# Minibinder variants against a VbhA domain-containing antitoxin

The target is an antitoxin VbhA domain-containing protein from Actinomycetes.

Target sequence: MTEQRSSEEFEAVQNVVDRVTSWQDGATEGTVHEELQRGFLAAGVTVSEEDTARLADAIESRHGAVDAQAVLG

Starting binder sequence: SPSRKELRKLLKKAQRKLAKFRRKANREFDQLIARKVKSAKAKGPAALRALLKKAKKFRKRKEKEWDKLRRRRNRLRRALA

Modelled complex:
Amino acid sequence: MTEQRSSEEFEAVQNVVDRVTSWQDGATEGTVHEELQRGFLAAGVTVSEEDTARLADAIESRHGAVDAQAVLG
Amino acid sequence: SPSRKELRKLLKKAQRKLAKFRRKANREFDQLIARKVKSAKAKGPAALRALLKKAKKFRKRKEKEWDKLRRRRNRLRRALA
């Protein structure tokens, strides 16, 4: 509530989320959480550990597209 | 017609190709952003959005390739089931 991301930052976060979900098919070499962390670092966006865990849980449970703004609020 | 042994060999090859494709696609996507993100942020929101649009197009192209490889692997799984 006290912190807001710009629309550009949400677009960058969404880009990472979409990459992590795009070619998932079981046997991965890292966890979803680790892949999100790598992507956020590459995109230069800051996402808290708690929010990263929320996104990872959503990705693992939905098996499809995840709307980062909906998950993070 | 191929033997079950030959089908298992082809399935292993298809699974390795999927894993290799995923690793390479992930690296290429992250590098595409990382190489340009600092300069795009310095240029402003329009440049950053253009970079993200480029990354989205790359991802969608890779999804099409992924689907083809996945379908090939699935056909082999069905042949062995």

All structures and binding outcomes here are computed predictions, not measurements.

## W66Q

W66Q against the starting design, which is the first reference: a large advantage to the reference in predicted binding. Binder W66, in helix 2, lies against target W23 and D25. With glutamine there, the binder can no longer be placed reliably on the target. A flexible, polar amide is probably a poor substitute for a broad ring beside W23.

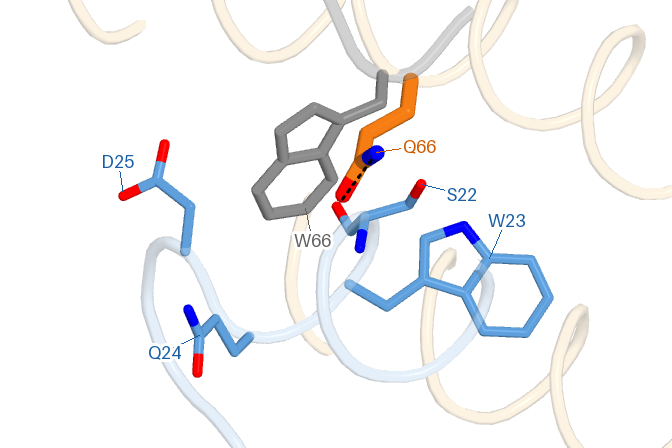
W66Q near target S22, W23, Q24 and D25, with the old side chain gray, the new one orange and target residues blue. These views use one predicted model apiece and draw its polar contacts as dashes; the text counts only contacts that most of the models share.

## R49K/K62W

On this prediction, R49K/K62W would make binding much weaker. In helix 2 of the reference, R49 hydrogen-bonds to target S7 and forms salt bridges with E8 and E11, while binder K62 rests against target W23. The variant has no dependable bound structure. Lysine may not reproduce arginine's network, or tryptophan may crowd W23, but these effects cannot be separated.

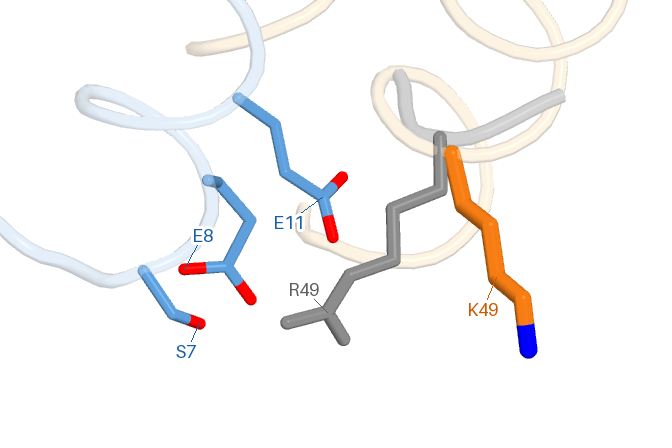
R49K, with the variant laid onto the reference pose, beside target S7, E8 and E11.

## K53R/W66F

Against the target, K53R/W66F is predicted to perform on par with the reference, and it is not kept. Neither residue at binder position 53, in helix 2, makes lasting contact. F66 retains the packing against target W23 and D25, although binder E63 loses its hydrogen bond to target S22 and its contact with W23. A smaller aromatic ring appears workable at 66.

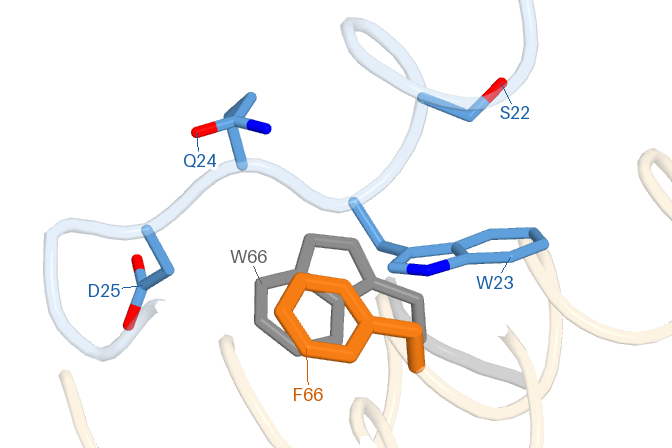
W66F beside target S22, W23, Q24 and D25.

## W66V

W66V versus the reference: predicted binding strongly favors the reference. The ring that meets target W23 and D25 is gone, and no reliable binding mode emerges. Together with the glutamine and phenylalanine variants, this suggests that binder position 66 needs aromatic size and shape, beyond simply being hydrophobic.

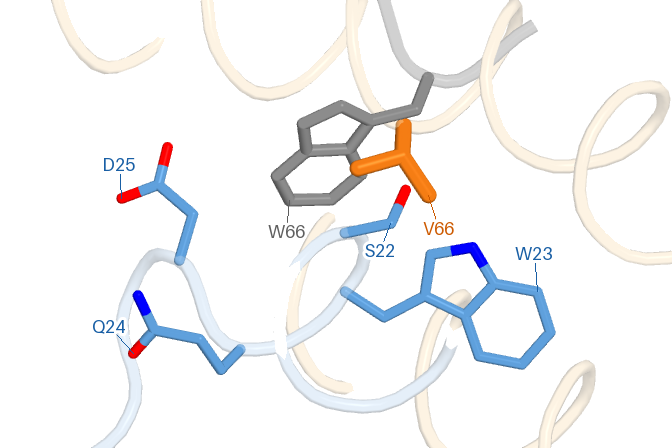
W66V beside target S22, W23, Q24 and D25.

## R70G

As modelled, R70G would leave binding about the same, so the reference stands. Glycine removes a salt bridge from helix 2 to target D25, and binder R22 loses its hydrogen bond to target Q24. Binder R73 also pairs with D25, which may make R70 dispensable.

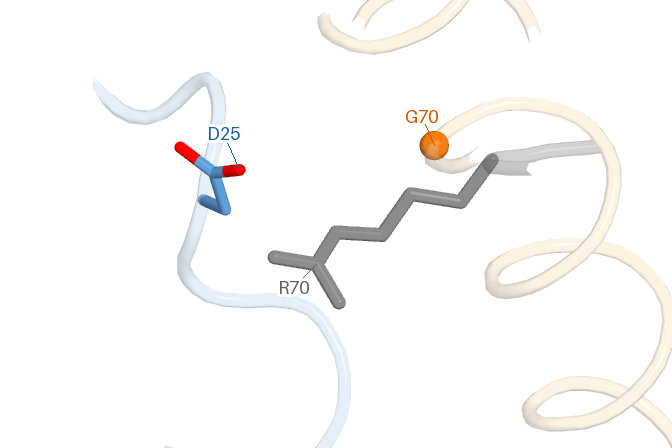
R70G and target D25.

## P45D

The P45D variant performs far worse than the reference in the prediction. Binder P45, in helix 2, sits against target E8. Aspartate still touches E8 but brings a negative charge close to it, making repulsion a likely cause. Elsewhere, the binder gains packing on target W23 and Q24 through F58 and W66, while its losses include N26 packing on target W23 and I33 on target A43.

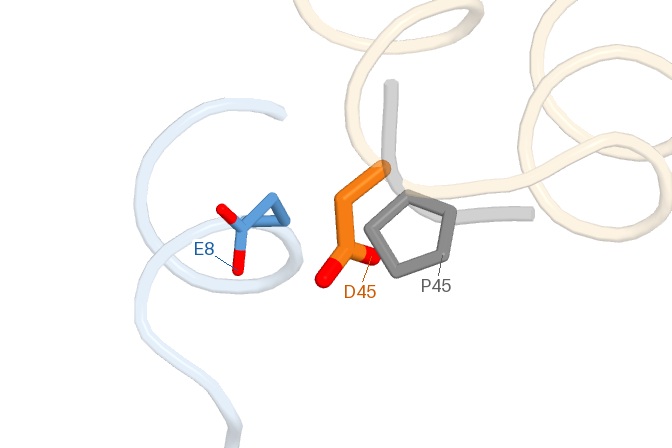
P45D and target E8.

## R59V

R59V against the reference: the reference leads by a wide margin in computed binding. From helix 2, binder R59 stretches across target D18, R19, S22 and W23, pairing its charge with D18 and hydrogen-bonding to S22. The variant yields no trustworthy complex, plausibly because valine has neither the reach nor the polar tip for this site.

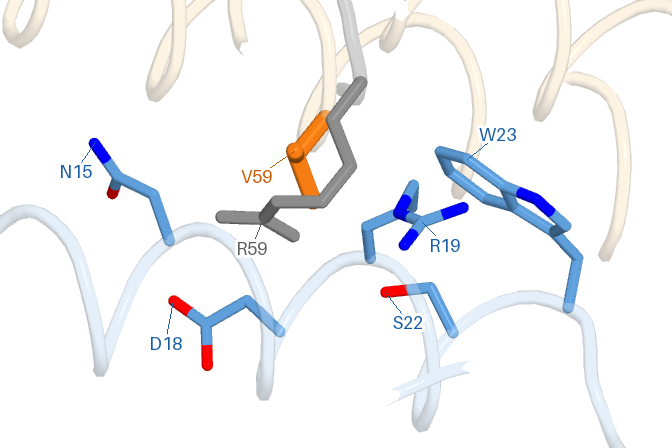
R59V with target N15, D18, R19, S22 and W23.

## A55G

By this calculation, A55G would weaken binding greatly. Binder position 55 only grazes target N15 with either residue, so local contacts do not explain the drop. Glycine may loosen helix 2. Farther away, binder L48 gains contact with target E8, while binder R22, I33 and K41 lose interactions with target Q24, A43 and G44, respectively.

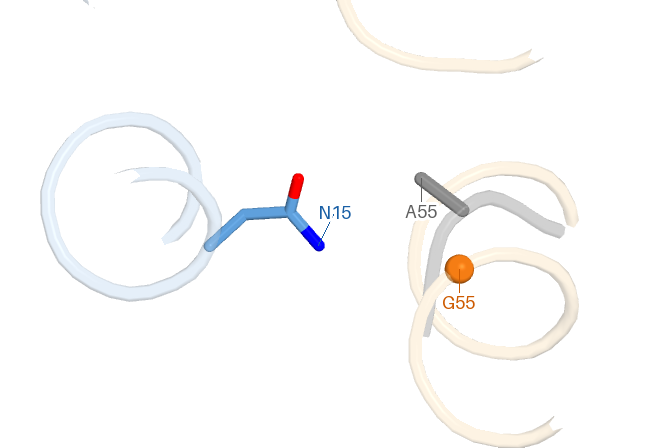
A55G and target N15.

## K41R

Against the target, K41R is predicted to perform better than the reference. Binder K41, in helix 1, hydrogen-bonds to the backbone of target G44. Arginine bonds to the backbone of target A43 instead and adds a salt bridge with E9, probably because its broad guanidinium group can serve both partners. Binder L48 also gains packing on target E8, while binder R22 loses its bond to target Q24. K41R is carried forward as the new reference.

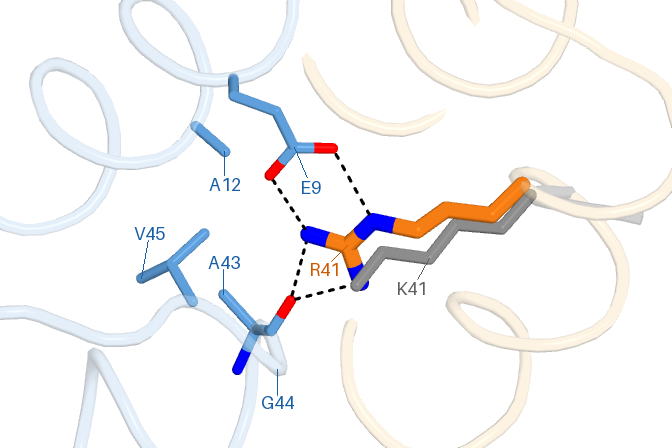
K41R with target E9, A12, A43, G44 and V45.

## L48D/E63R

L48D/E63R versus the K41R reference: a large predicted advantage to the reference. In helix 2, binder L48 leans on target E8, and binder E63 hydrogen-bonds to target S22 and touches W23. The variant cannot be positioned with confidence. An acid beside E8 is suspect, as with P45D, but neither mutation is tested alone.

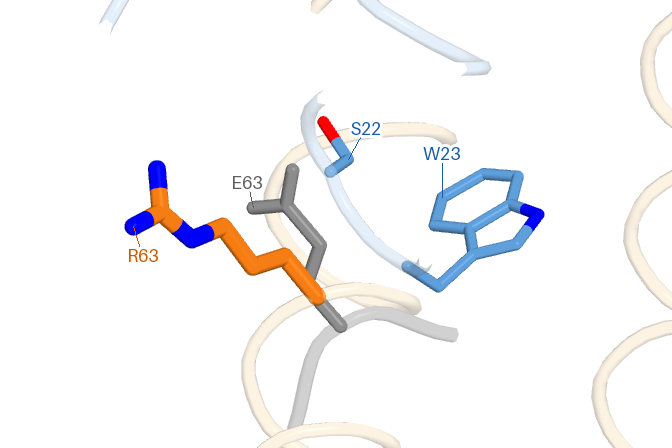
E63R beside target S22 and W23.

## F29H/W66F

On this prediction, F29H/W66F would make little difference to binding, and the pair is not kept. Binder H29, in helix 1, lies against target R19 as phenylalanine does, and binder F66 still meets target W23 and D25. Around them, the binder loses R22's salt bridge to target E35, N26's packing on target W23 and R59's hydrogen bond to target S22. The tie could reflect neutral mutations or opposing effects.

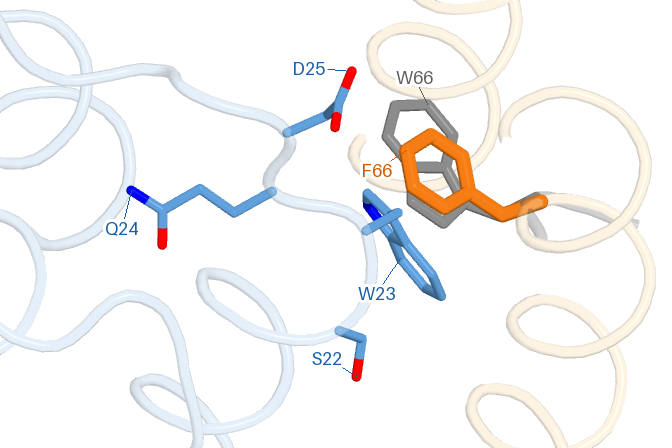
W66F, from the F29H/W66F variant, beside target S22, W23, Q24 and D25.

## R22W

The R22W variant is modelled as performing worse than the reference. Binder R22, in helix 1, packs against target W23, hydrogen-bonds to its backbone and forms a salt bridge with target E35. Tryptophan keeps the W23 interactions and spreads onto target Q24, A27 and E35, but gives up the salt bridge. Binder D30 also ends up near the like charge of E35. Those costs, or the ring's bulk, may outweigh the added packing.

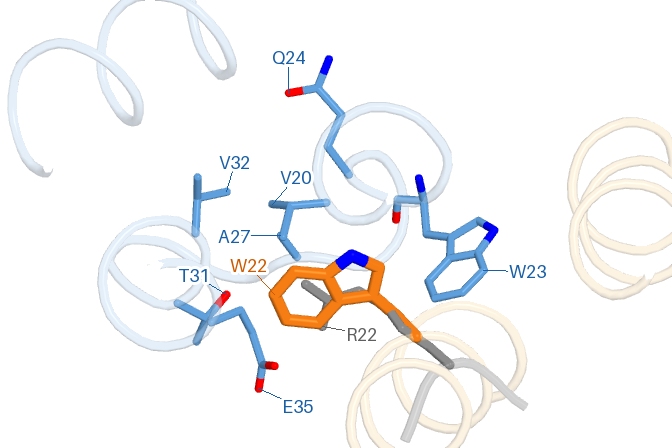
R22W among target V20, W23, Q24, A27 and E35.

## F29H

F29H alone against the reference: advantage to the variant in predicted binding. Either ring rests on target R19, so that contact does not explain the gain. Binder F21 now reaches target W23, and binder R22 packs against target Q24 and bonds to its backbone. Meanwhile, binder L52 and R59 lose hydrogen bonds to target N15 and S22, respectively.

Since F29H/W66F only ties with the same reference, tryptophan seems preferable at 66 in this background. The reference becomes F29H/K41R.

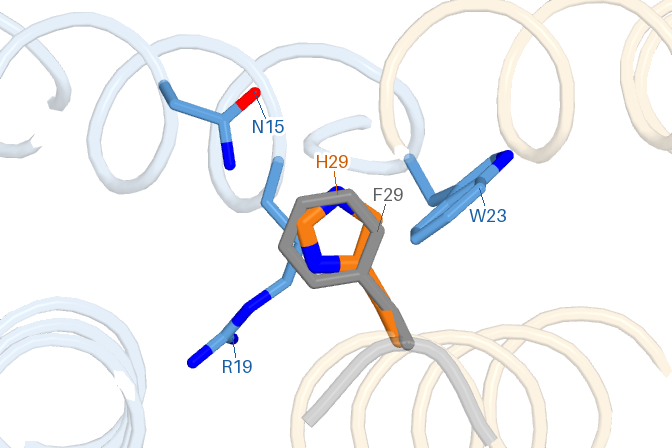
F29H with target N15, R19 and W23.

## D30W

As computed, D30W would make binding weaker. Binder D30, in helix 1, forms a salt bridge with target R19 and touches A42. Tryptophan covers a wider patch, target V16, R19, R38, G39 and A42, but cannot pair with R19's charge. The newly gained contacts of binder F21 and R22 disappear too, although the L52 and R59 hydrogen bonds return. The salt bridge seems worth more here than the extra surface.

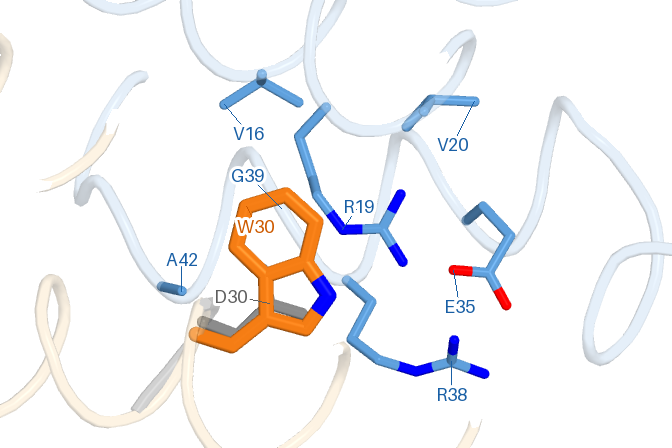
D30W among target V16, R19, R38, G39 and A42.

## R22F/E63K

Against the target, R22F/E63K is expected to outperform the reference. In helix 1, binder F22 gives up arginine's backbone hydrogen bonds and its salt bridge with target E35, and settles against target V20, W23, G26, A27 and E35. Binder N26 trades packing on W23 for a hydrogen bond to it, and binder D30 comes close to E35. In helix 2, E63 has no persistent contact in this reference, and K63 only brushes target S22.

The contacts point toward F22, though the pair shares the credit. The lost salt bridge and the nearby acids also occur with R22W, so ring fit or K63 may make the difference, as may the H29 background. Both mutations join the reference.

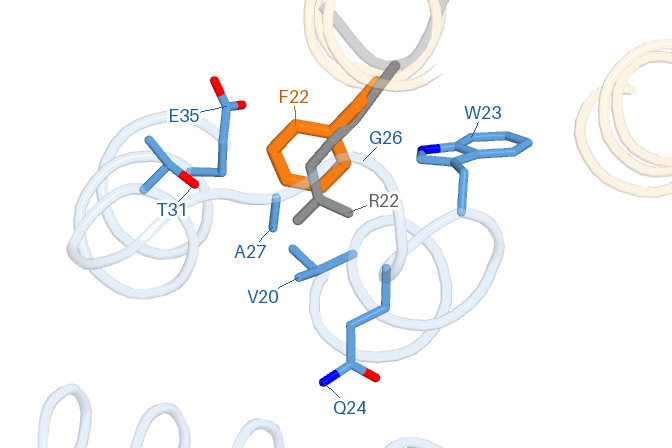
R22F among target V20, W23, G26, A27 and E35.

## R27L

R27L versus the reference: a tie in predicted binding. Arginine and leucine alike make only glancing contact with target R38, so this position in the binder's helix 1 probably contributes little to the interface. The mutation is not kept.

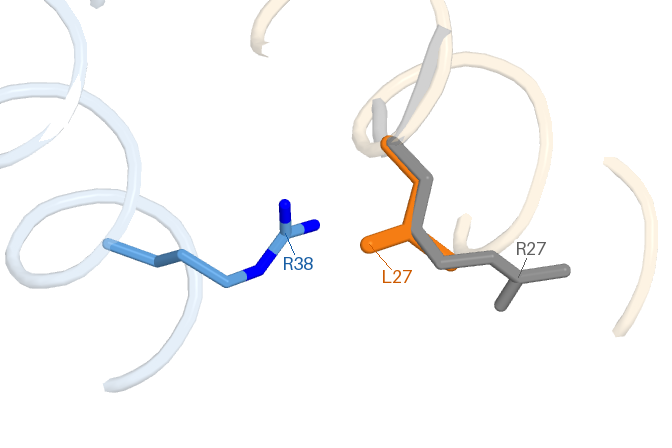
R27L and target R38.

## Final design

The best design of the series carries R22F/F29H/K41R/E63K. Its interface is modelled with confidence, and its predicted binding is far better than that of the start.

Final binder sequence: SPSRKELRKLLKKAQRKLAKFFRKANREHDQLIARKVKSARAKGPAALRALLKKAKKFRKRKKKEWDKLRRRRNRLRRALA

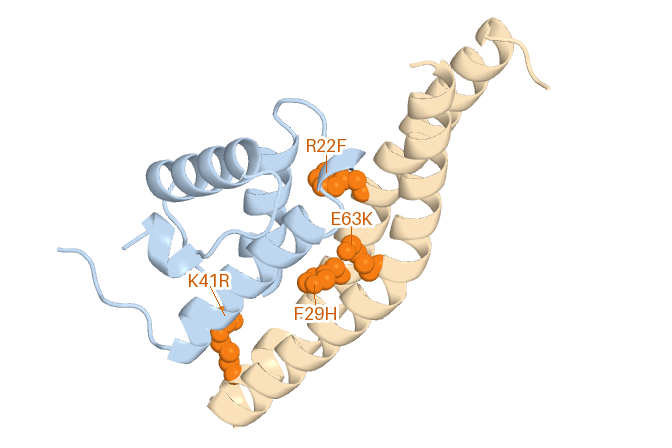
The whole final complex, with the target pale blue, the binder pale orange and the side chains of R22F/F29H/K41R/E63K as orange spheres.

## What the target wants from a binder

The predictions favor surrounding target W23 with rings and long side chains from both helices: binder F21, F22, F58, R59, K62 and W66, alongside the small A25. Binder position 66 appears to need an aromatic residue, preferably tryptophan. At 22, phenylalanine is favored when introduced with K63, whereas tryptophan fares worse than arginine.

Around this core, the predictions favor complementary charges. Binder arginines pair with target acids: R41 with E9, R49 with E8 and E11, and R59 with D18. Arginine beats lysine at 41 and valine at 59, while the evidence at 49 comes only from a double mutation. Target R19 is best served by an acid at binder position 30 and by histidine rather than phenylalanine at 29. Nonpolar binder residues complete the modelled interface, with I33, A34 and V37 over target A42 and A43, and P45, L48 and L52 along the target helix from E8 to N15.

The changes to avoid, on these predictions, are an acid beside target E8, a short side chain at binder position 59, a nonaromatic one at 66 and glycine at 55. Binder positions 27 and 70 tolerate the substitutions tried. Covering more of the target is not enough in itself: tryptophan at binder position 22 or 30 widens the contact patch and still lowers predicted binding.